The target is a cyclic di-GMP receptor, an atypical PilZ domain-containing protein from Rhodanobacteraceae.

Target sequence: MTASSWEEFDQRLSSEEHLHADSEPLAWPPSPELLQRLAERNANTLATLAALEERRADLGDDDNPLMQEMLRMDAKLTALVEIVNQLLAPAAALPPRRTLRFNAMGAVLPVALLPAGEGLLLRLRFDACRSLPLELAGRMVRTIDESRGFVEFAVQGDATSDAIERLVFRHHRRKVAEARQQLG

Starting binder sequence: MIEEFLELFRERLEPIIKQFLKSLKSQGVSPEKLEKAKELLEREAEEIIEEAKERLEEWERRRRRRRRRRRR

Predicted complex (target, then binder):
């Protein structure tokens, strides 16, 4: 039997997220023009998320005043980005946080996000920059259990898929590091 | 040395701000909101750099005083 999209999704690293997310119905298949616009916006969103999340270098020398100032300036940049995010996507306007799991192939979504029809536009807002959603067109493929379903994302091109895989890996590493610190 | 460090930081900061503004534009943020975000980002980023400059110059002045005292 040919491997299903669910099997391919399940074989790859995925990230379980607790983030502001919503969805809306999307006619299937989406137009090529919509997919191109989504790809452009997603490339920019993913680049911004990477820049904000990856800028934390390994800065272990507390006696180095240049490294201390790098950390201070980095924290101020983070605060500045947050101020802009609050202006553009204030907390009262954000969708509820949802638990979901995703990678470049698709997402396991709670029933509240699943489409009534065949397709959806999923919007994921990461804490690093809540004003910039990752917007993914997907098709309902299967029910997982009473509370969850799997959607397969429309083809996004290699560059976008690679950027999503990097995001997933980065968040996995962060969660492992946070778990070690919590146990420590 | 301080000026070189601050220039390296500007070279890191400017692409991040530019990418963020580019992302906001592609999301369809209104021109008025985009210009407000741009002005805030640029103004506050320069204040961040100026504050860092002042702190590093103070550190350098204290380092020079310690060297002079030890050399006596």
């Amino acid at each position: 039997m040919t491997a299903s999209s669910w099997e391919e999704f399940d074989q790859r690293l995925s990230s379980e997220e607790h983030l502001h997310a919503d969805s809306e119905p999307l006619a299937w298949p989406p137009s090529p023009e919509l997919l191109q616009r989504l790809a452009e916006r997603n490339a920019n969103t993913l680049a911004t998320l990477a820049a904000l999340e990856e800028r934390r270098a390994d800065l272990g020398d507390d006696d180095n005043p240049l490294m201390q100032e790098m950390l201070r300036m980095d924290a101020k940049l983070t605060a500045l980005v947050e101020i802009v995010n609050q202006l553009l996507a204030p907390a009262a306007a954000l969708p509820p946080r949802r638990t979901l799991r995703f990678n470049a192939m698709g997402a396991v979504l709670p029933v509240a996000l699943l489409p009534a029809g065949e397709g959806l536009l999923l919007r994921l807002r990461f804490d690093a920059c809540r004003s910039l959603p990752l917007e993914l067109a997907g098709r309902m493929v299967r029910t997982i259990d009473e509370s969850r379903g799997f959607v397969e994302f429309a083809v996004q091109g290699d560059a976008t898929s690679d950027a999503i895989e990097r995001l997933v890996f980065r968040h996995h590493r962060r969660k492992v590091a946070e778990a070690r610190q919590q146990l420590g | 040395m301080i000026e070189e460090f601050l220039e390296l930081f500007r070279e890191r900061l400017e692409p991040i701000i530019k990418q963020f503004l580019k992302s906001l534009k592609s999301q369809g943020v209104s021109p008025e909101k985009l210009e407000k975000a741009k002005e805030l980002l640029e103004r506050e980023a320069e204040e961040i750099i100026e504050e860092a400059k002042e702190r590093l110059e103070e550190w350098e002045r204290r380092r020079r005083r310690r060297r002079r005292r030890r050399r006596r």

All structures and binding effects described here come from computation rather than measurement.

What happens when binder glutamine 19 is changed to glutamate?

Result: The modelled interaction gets weaker. Gln19, on the binder's first helix, hydrogen-bonds to target Asn44 and rests against Ala47 and Thr48. The variant has no reliable predicted placement, but glutamate has a similar shape and lacks the amide hydrogen-bond donor, which may matter here. The starting design remains the parent sequence.

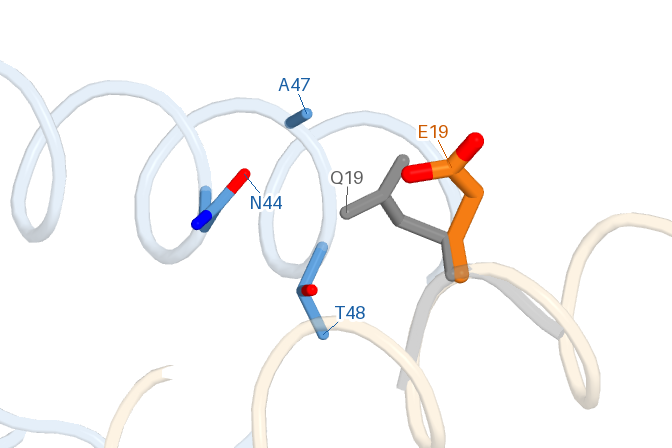
Glutamine 19 to glutamate beside target Asn44, Ala47 and Thr48, with the old side chain gray, the new one orange and target residues blue. These views use one predicted model apiece and draw its polar contacts as dashes; a bond that most other predictions lack is treated as absent in the text.

How does the binder fare with arginine 12 to glutamine, lysine 22 to arginine, lysine 33 to tyrosine and glutamate 44 to valine?

Result: This variant has a weaker modelled interaction and is dropped. In the parent sequence, Arg12 hydrogen-bonds to the backbone of target Arg55, and Lys22 lies against target Asn44. On the second helix, Lys33 and Glu44 touch target Leu88 and Leu80, respectively. The variant's position is uncertain, and no single mutation can be blamed.

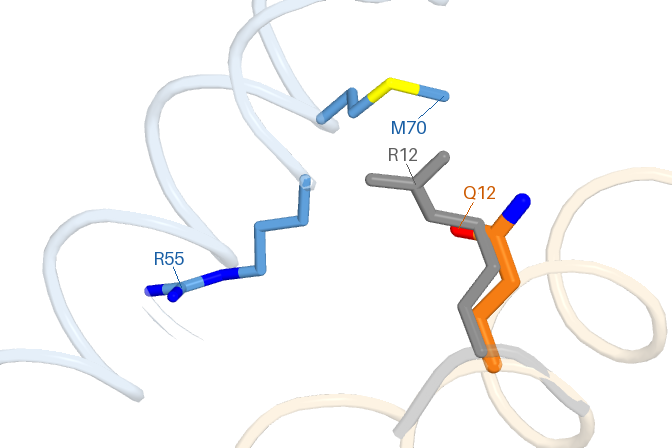
Arginine 12 to glutamine, with target Arg55 and Met70.

What is the effect of alanine 52 to leucine?

Result: The modelled interaction weakens, so alanine stays. Binder Ala52 sits on the second helix against target Met73. Leucine could suit a methionine neighbor chemically, but its bulk may crowd a closely fitted spot. Without a dependable structure for the variant, that remains an inference.

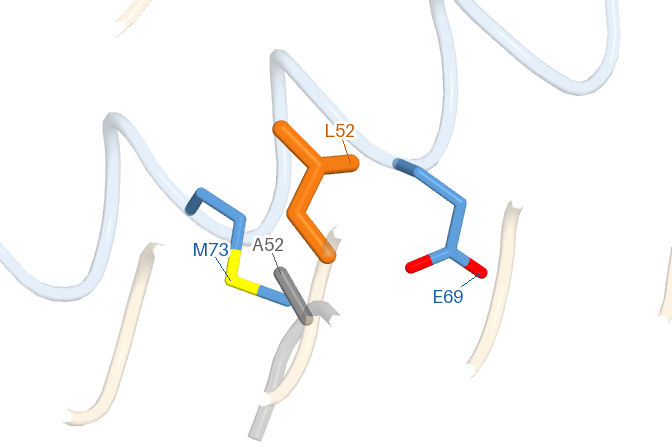
Alanine 52 to leucine, with target Glu69 and Met73.

What follows from combining arginine 12 to lysine, isoleucine 16 to serine, serine 23 to asparagine and arginine 55 to phenylalanine?

Result: The modelled interaction becomes much weaker, and the variant is discarded. Besides altering Arg12, it replaces binder Ile16, which contacts target Ala51, Leu52 and Arg55, and binder Ser23, which hydrogen-bonds to target Asn44 and Thr48. It also removes the charge that lets binder Arg55 form a salt bridge with target Glu69. No trustworthy complex emerges, and any of these changes could contribute.

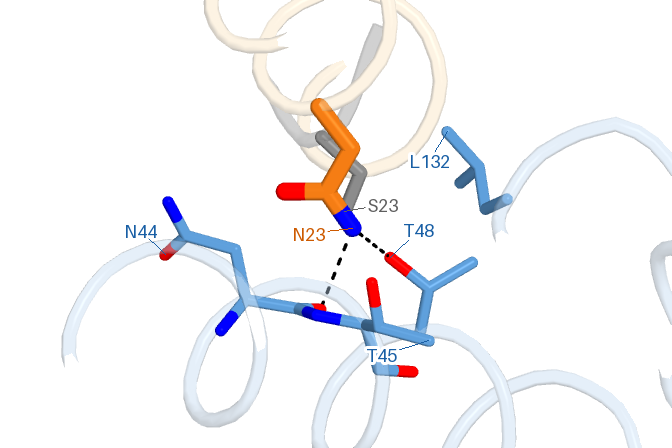
Serine 23 to asparagine, with target Asn44, Thr45, Thr48 and Leu132.

How do serine 23 to leucine and leucine 56 to valine affect the binder?

Result: A much weaker modelled interaction rules this variant out. Binder Ser23 fits against target Asn44 and Leu132, and leucine is larger and has no hydroxyl for hydrogen bonding. Binder Leu56 reaches target Leu66 and Glu69, which the shorter valine may not. The variant cannot be placed reliably. Both Ser23 replacements hint at a need for a small polar residue, though neither is made alone.

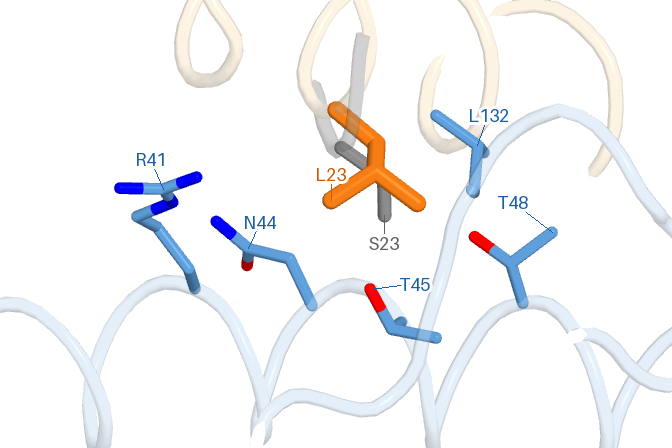
Serine 23 to leucine, with target Arg41, Asn44, Thr45, Thr48 and Leu132.

What does serine 26 to aspartate do?

Result: It makes the modelled interaction weaker and is not kept. Binder Ser26, late in the first helix, only grazes target Arg41 and Asn44. Aspartate might be expected to pair with the arginine, but the prediction gives no clear arrangement, and the contacts leave the loss unexplained.

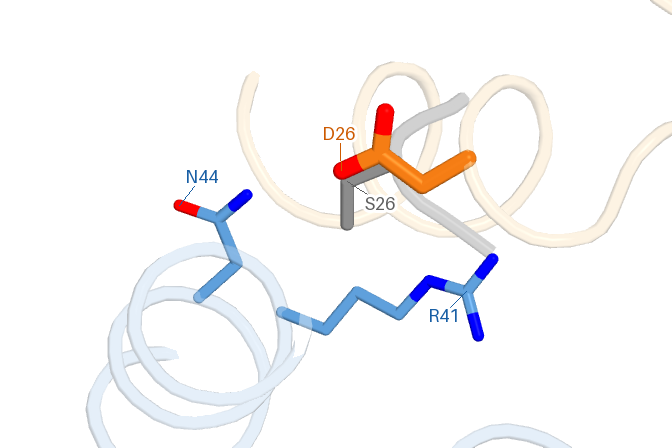
Serine 26 to aspartate, with target Arg41 and Asn44.

What if glutamine 19 to serine is paired with lysine 33 to leucine?

Result: The modelled interaction is weaker, leaving the parent sequence unchanged. Serine may be too short to reproduce the contacts of binder Gln19 with target Asn44, Ala47 and Thr48. Leucine puts a nonpolar group where binder Lys33 meets target Leu88. The variant's placement is unresolved, and the two effects cannot be separated.

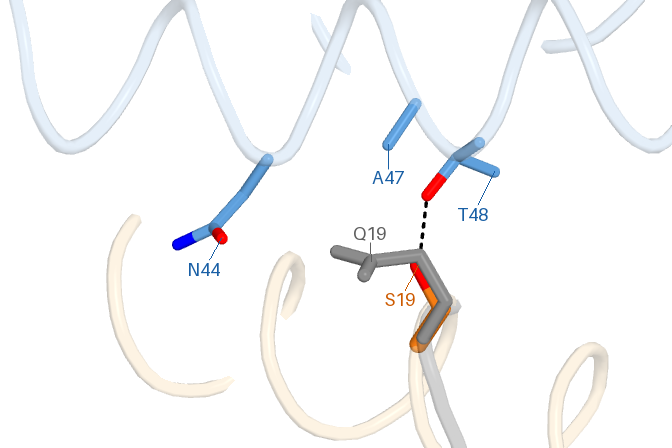
Glutamine 19 to serine, with target Asn44, Ala47 and Thr48.

How does the binder respond to glutamine 27 to alanine?

Result: The modelled interaction gets much stronger, and this variant becomes the parent sequence. Binder Gln27 lies against Pro133 in a target loop, whereas Ala27 only brushes target Arg41 and Leu132. Elsewhere, binder Ala52 gains contact with target Glu69, while Arg12 and Gln19 lose their hydrogen bonds to the target backbone and Ile16 leaves target Ala51. These contacts do not readily explain the gain. Perhaps the smaller side chain lets the helix end settle more comfortably beside the loop.

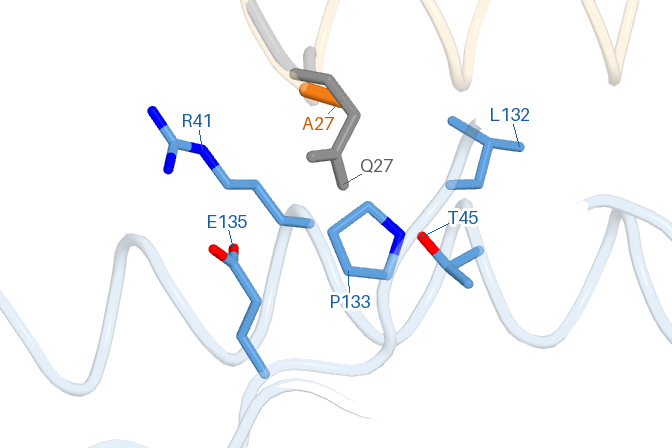
Glutamine 27 to alanine, with target Arg41, Thr45, Leu132, Pro133 and Glu135.

What comes of lysine 22 to glutamine, glutamate 44 to leucine, alanine 45 to leucine and isoleucine 48 to valine?

Result: The variant is set aside, its modelled interaction much weaker. Binder Gln22 touches target Asn44 more lightly than lysine does, and Leu45 loses alanine's faint contact with target Leu80. Binder Leu44 still meets Leu80, and Val48 still meets target Met73 and Lys76. Binder Arg12 and Ile16 even regain their earlier contacts. Such modest shifts do not account for so large a loss.

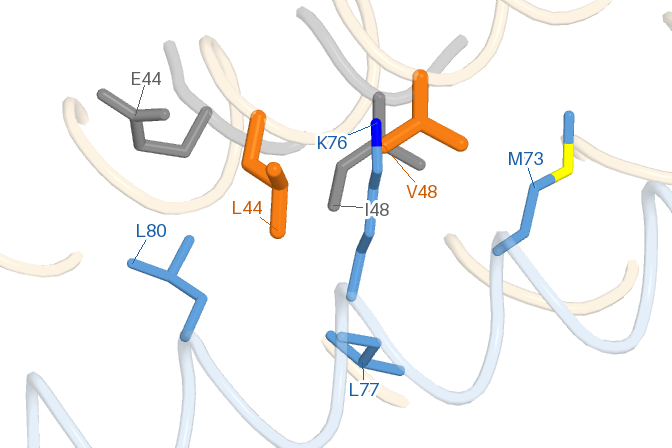
Isoleucine 48 to valine and glutamate 44 to leucine, with target Met73, Lys76, Leu77 and Leu80.

What does lysine 33 to leucine do on its own?

Result: The modelled interaction gets weaker, so lysine is retained. Either binder residue rests against target Leu88, since lysine's long carbon chain can also supply a nonpolar surface. Leucine adds no new partner, and the contacts do not reveal why it fares worse.

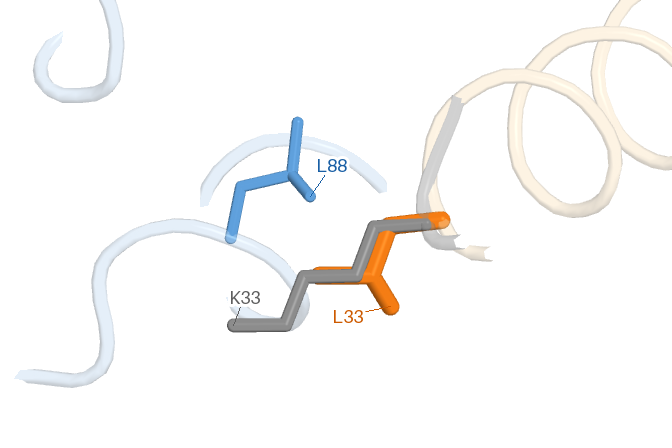
Lysine 33 to leucine, with target Leu88.

How does a variant with arginine 12 to glutamate and serine 26 to valine compare?

Result: Its modelled interaction is stronger, making it the new parent sequence. Binder Arg12, by now in a salt bridge with target Asp74, gives way to a glutamate with no consistent target contact. Binder Ser26 hydrogen-bonds to target Asn44, whereas Val26 nestles against target Glu40 and Arg41, its backbone hydrogen-bonding to Arg41. Valine may suit the carbon portions of those side chains better than serine or aspartate, but the gain belongs to the pair of mutations.

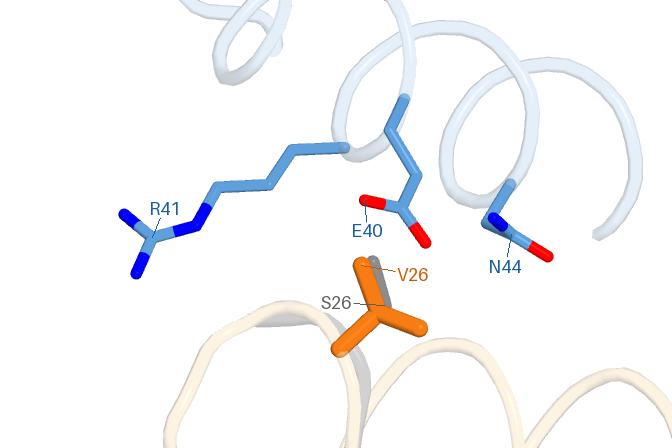
Serine 26 to valine, with target Glu40, Arg41 and Asn44.

What is the outcome of isoleucine 2 to valine?

Result: The modelled interaction weakens, and Ile2 stays. Neither residue, at the start of the binder, makes lasting contact with the target. Binder Phe20 gains target Val81, while binder Leu40 loses target Val84 and binder Glu51 loses a salt bridge to target Arg72. Any effect is presumably indirect.

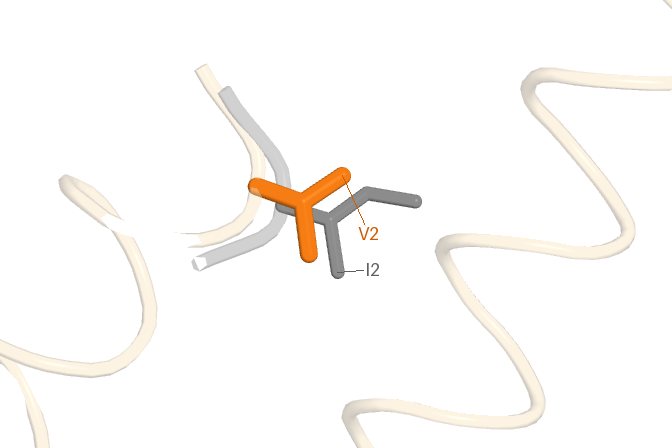
Isoleucine 2 to valine, with no target residue near enough to be drawn.

What does lysine 33 to leucine do in the parent sequence that now carries Glu12 and Val26?

Result: The modelled interaction is essentially unchanged, and the mutation is not adopted. Binder residue 33 again contacts target Leu88 either way. The earlier penalty does not recur, so the effect may depend on the surrounding sequence or on variation between predictions.

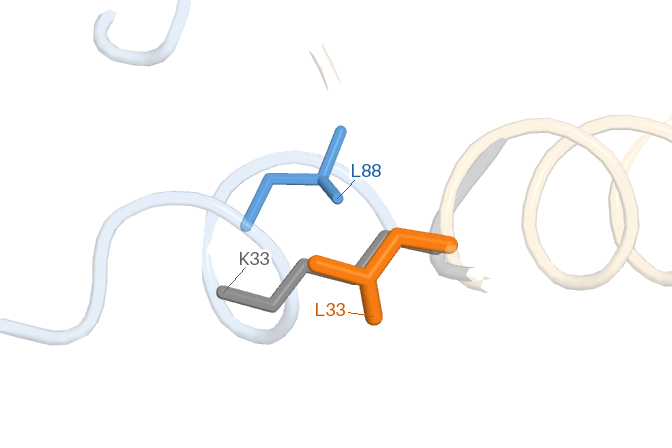
Lysine 33 to leucine, with target Leu88.

How do lysine 22 to glutamine and leucine 41 to methionine fare together?

Result: They give a weaker modelled interaction and are dropped. Binder residue 22 only skims target Asn44 in either form. Binder Met41 keeps leucine's contacts with target Leu80 and Val84, but neighboring Leu40 loses Val84. Flexible methionine may fill this nonpolar patch less snugly, although its effect is not isolated.

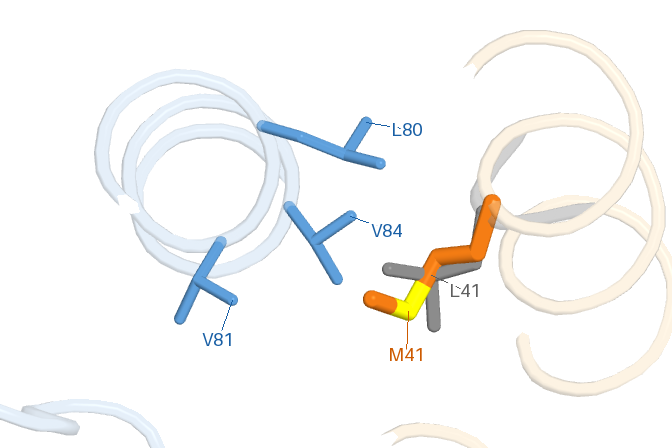
Leucine 41 to methionine, with target Leu80, Val81 and Val84.

What happens with glutamate 12 to leucine and alanine 37 to lysine?

Result: The modelled interaction gets much weaker, and the parent sequence stands. Binder Glu12 has no regular target partner, while Ala37 lightly touches target Val84 and Leu88. A long, charged lysine could be awkward beside those nonpolar residues. However, the variant has no dependable placement, and Leu12 may also contribute.

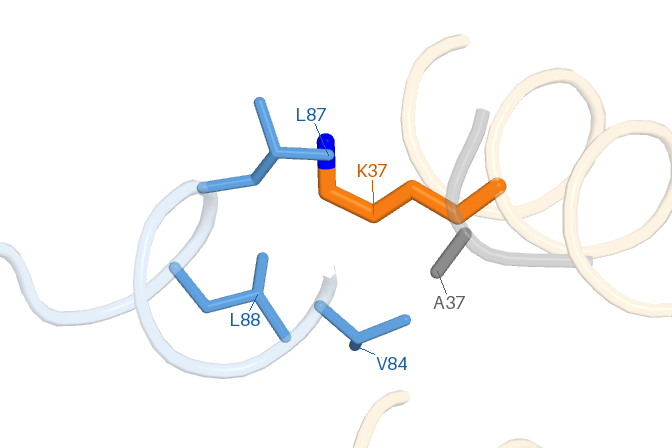
Alanine 37 to lysine, with target Val84, Leu87 and Leu88.

What does the binder make of alanine 52 to lysine?

Result: The modelled interaction is much weaker, so Ala52 remains. Lysine keeps alanine's contacts with target Glu69 and Met73 and adds a salt bridge to Glu69. Binder Ile16, Phe20 and Val29 gain nonpolar contacts, but Leu6, Leu40 and Glu51 lose their respective links to target Met73, Val84 and Arg72. Since leucine also fares worse here, limited room is a plausible explanation. A new salt bridge does not guarantee a better design.

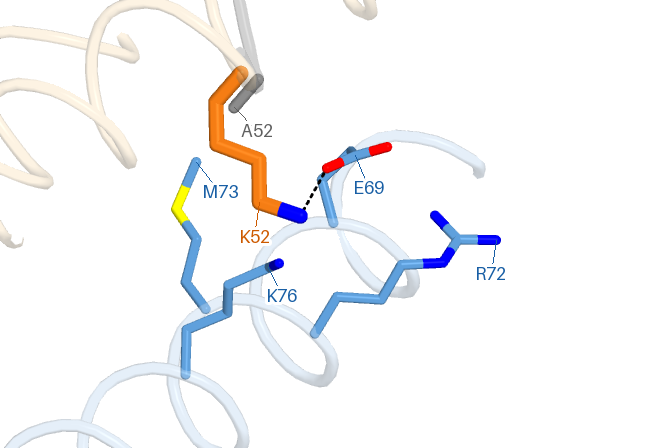
Alanine 52 to lysine, with target Glu69, Arg72, Met73 and Lys76.

What is the combined effect of phenylalanine 9 to glutamine, leucine 13 to isoleucine, proline 15 to alanine and lysine 33 to leucine?

Result: The modelled interaction gets stronger, and all four mutations are kept. Binder Gln9 retains phenylalanine's contact with target Met73 but not Met70. Ile13 and Leu33 preserve contacts with target Leu77 and Leu88, and binder Ile16 and Phe20 gain target Leu77 and Val81. Binder Arg55 moves near the like charge of target Lys76. Leu6, Leu40 and Glu51 lose the same contacts as in the Lys52 variant, so those losses alone do not decide the outcome. Binder residue 15 stays clear of the target, but replacing proline may steady the first helix. No mutation can be credited individually.

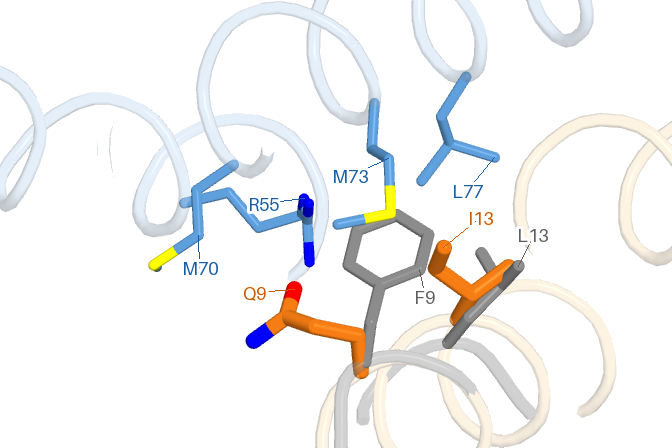
Phenylalanine 9 to glutamine and leucine 13 to isoleucine, with target Arg55, Met70, Met73 and Leu77.

This last variant is the best overall, with a confidently predicted interface and a much stronger modelled interaction than the starting design. It carries Gln9, Glu12, Ile13, Ala15, Val26, Ala27 and Leu33.

Final binder sequence: MIEEFLELQREEIEAIIKQFLKSLKVAGVSPELLEKAKELLEREAEEIIEEAKERLEEWERRRRRRRRRRRR

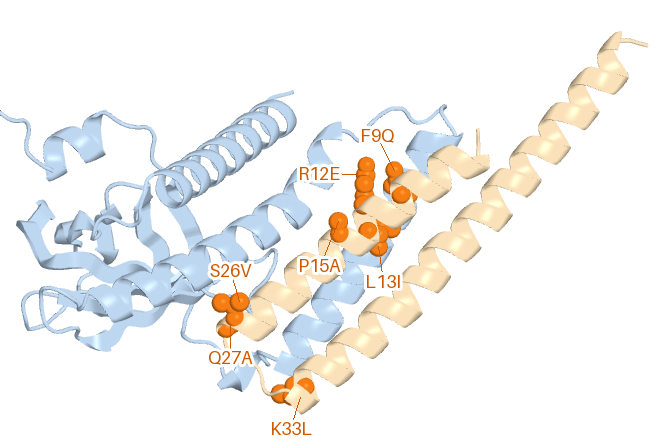
The final complex, with the target pale blue, the binder pale orange and side chains that differ from the start as orange spheres.

The predictions favor a binder whose two helices cover the target's nonpolar surface. Binder Phe5 and Leu56 meet target Leu66, Phe5 and Ile48 meet Met73, and Ile13 and Ile16 meet Leu77. Binder Phe20 and Leu41 share target Val84, while Leu24 reaches Leu88 and Leu132. Around this core, the predictions favor hydrogen-bonding Gln19 and small, polar Ser23 against target Asn44 and Thr48. In the final model, binder Glu12, Glu51 and Arg55 form salt bridges with target Arg55, Lys76 and Glu69, respectively, though their individual worth is untested.

The clearest predicted preferences are for alanine over glutamine at binder position 27 and for keeping alanine at 52. Valine at 26 and alanine at 15 appear helpful, but only as parts of combinations. The predictions argue against bulky residues at 52, negative charge at 19 or 26 and, less certainly, larger side chains at 23 or lysine at 37.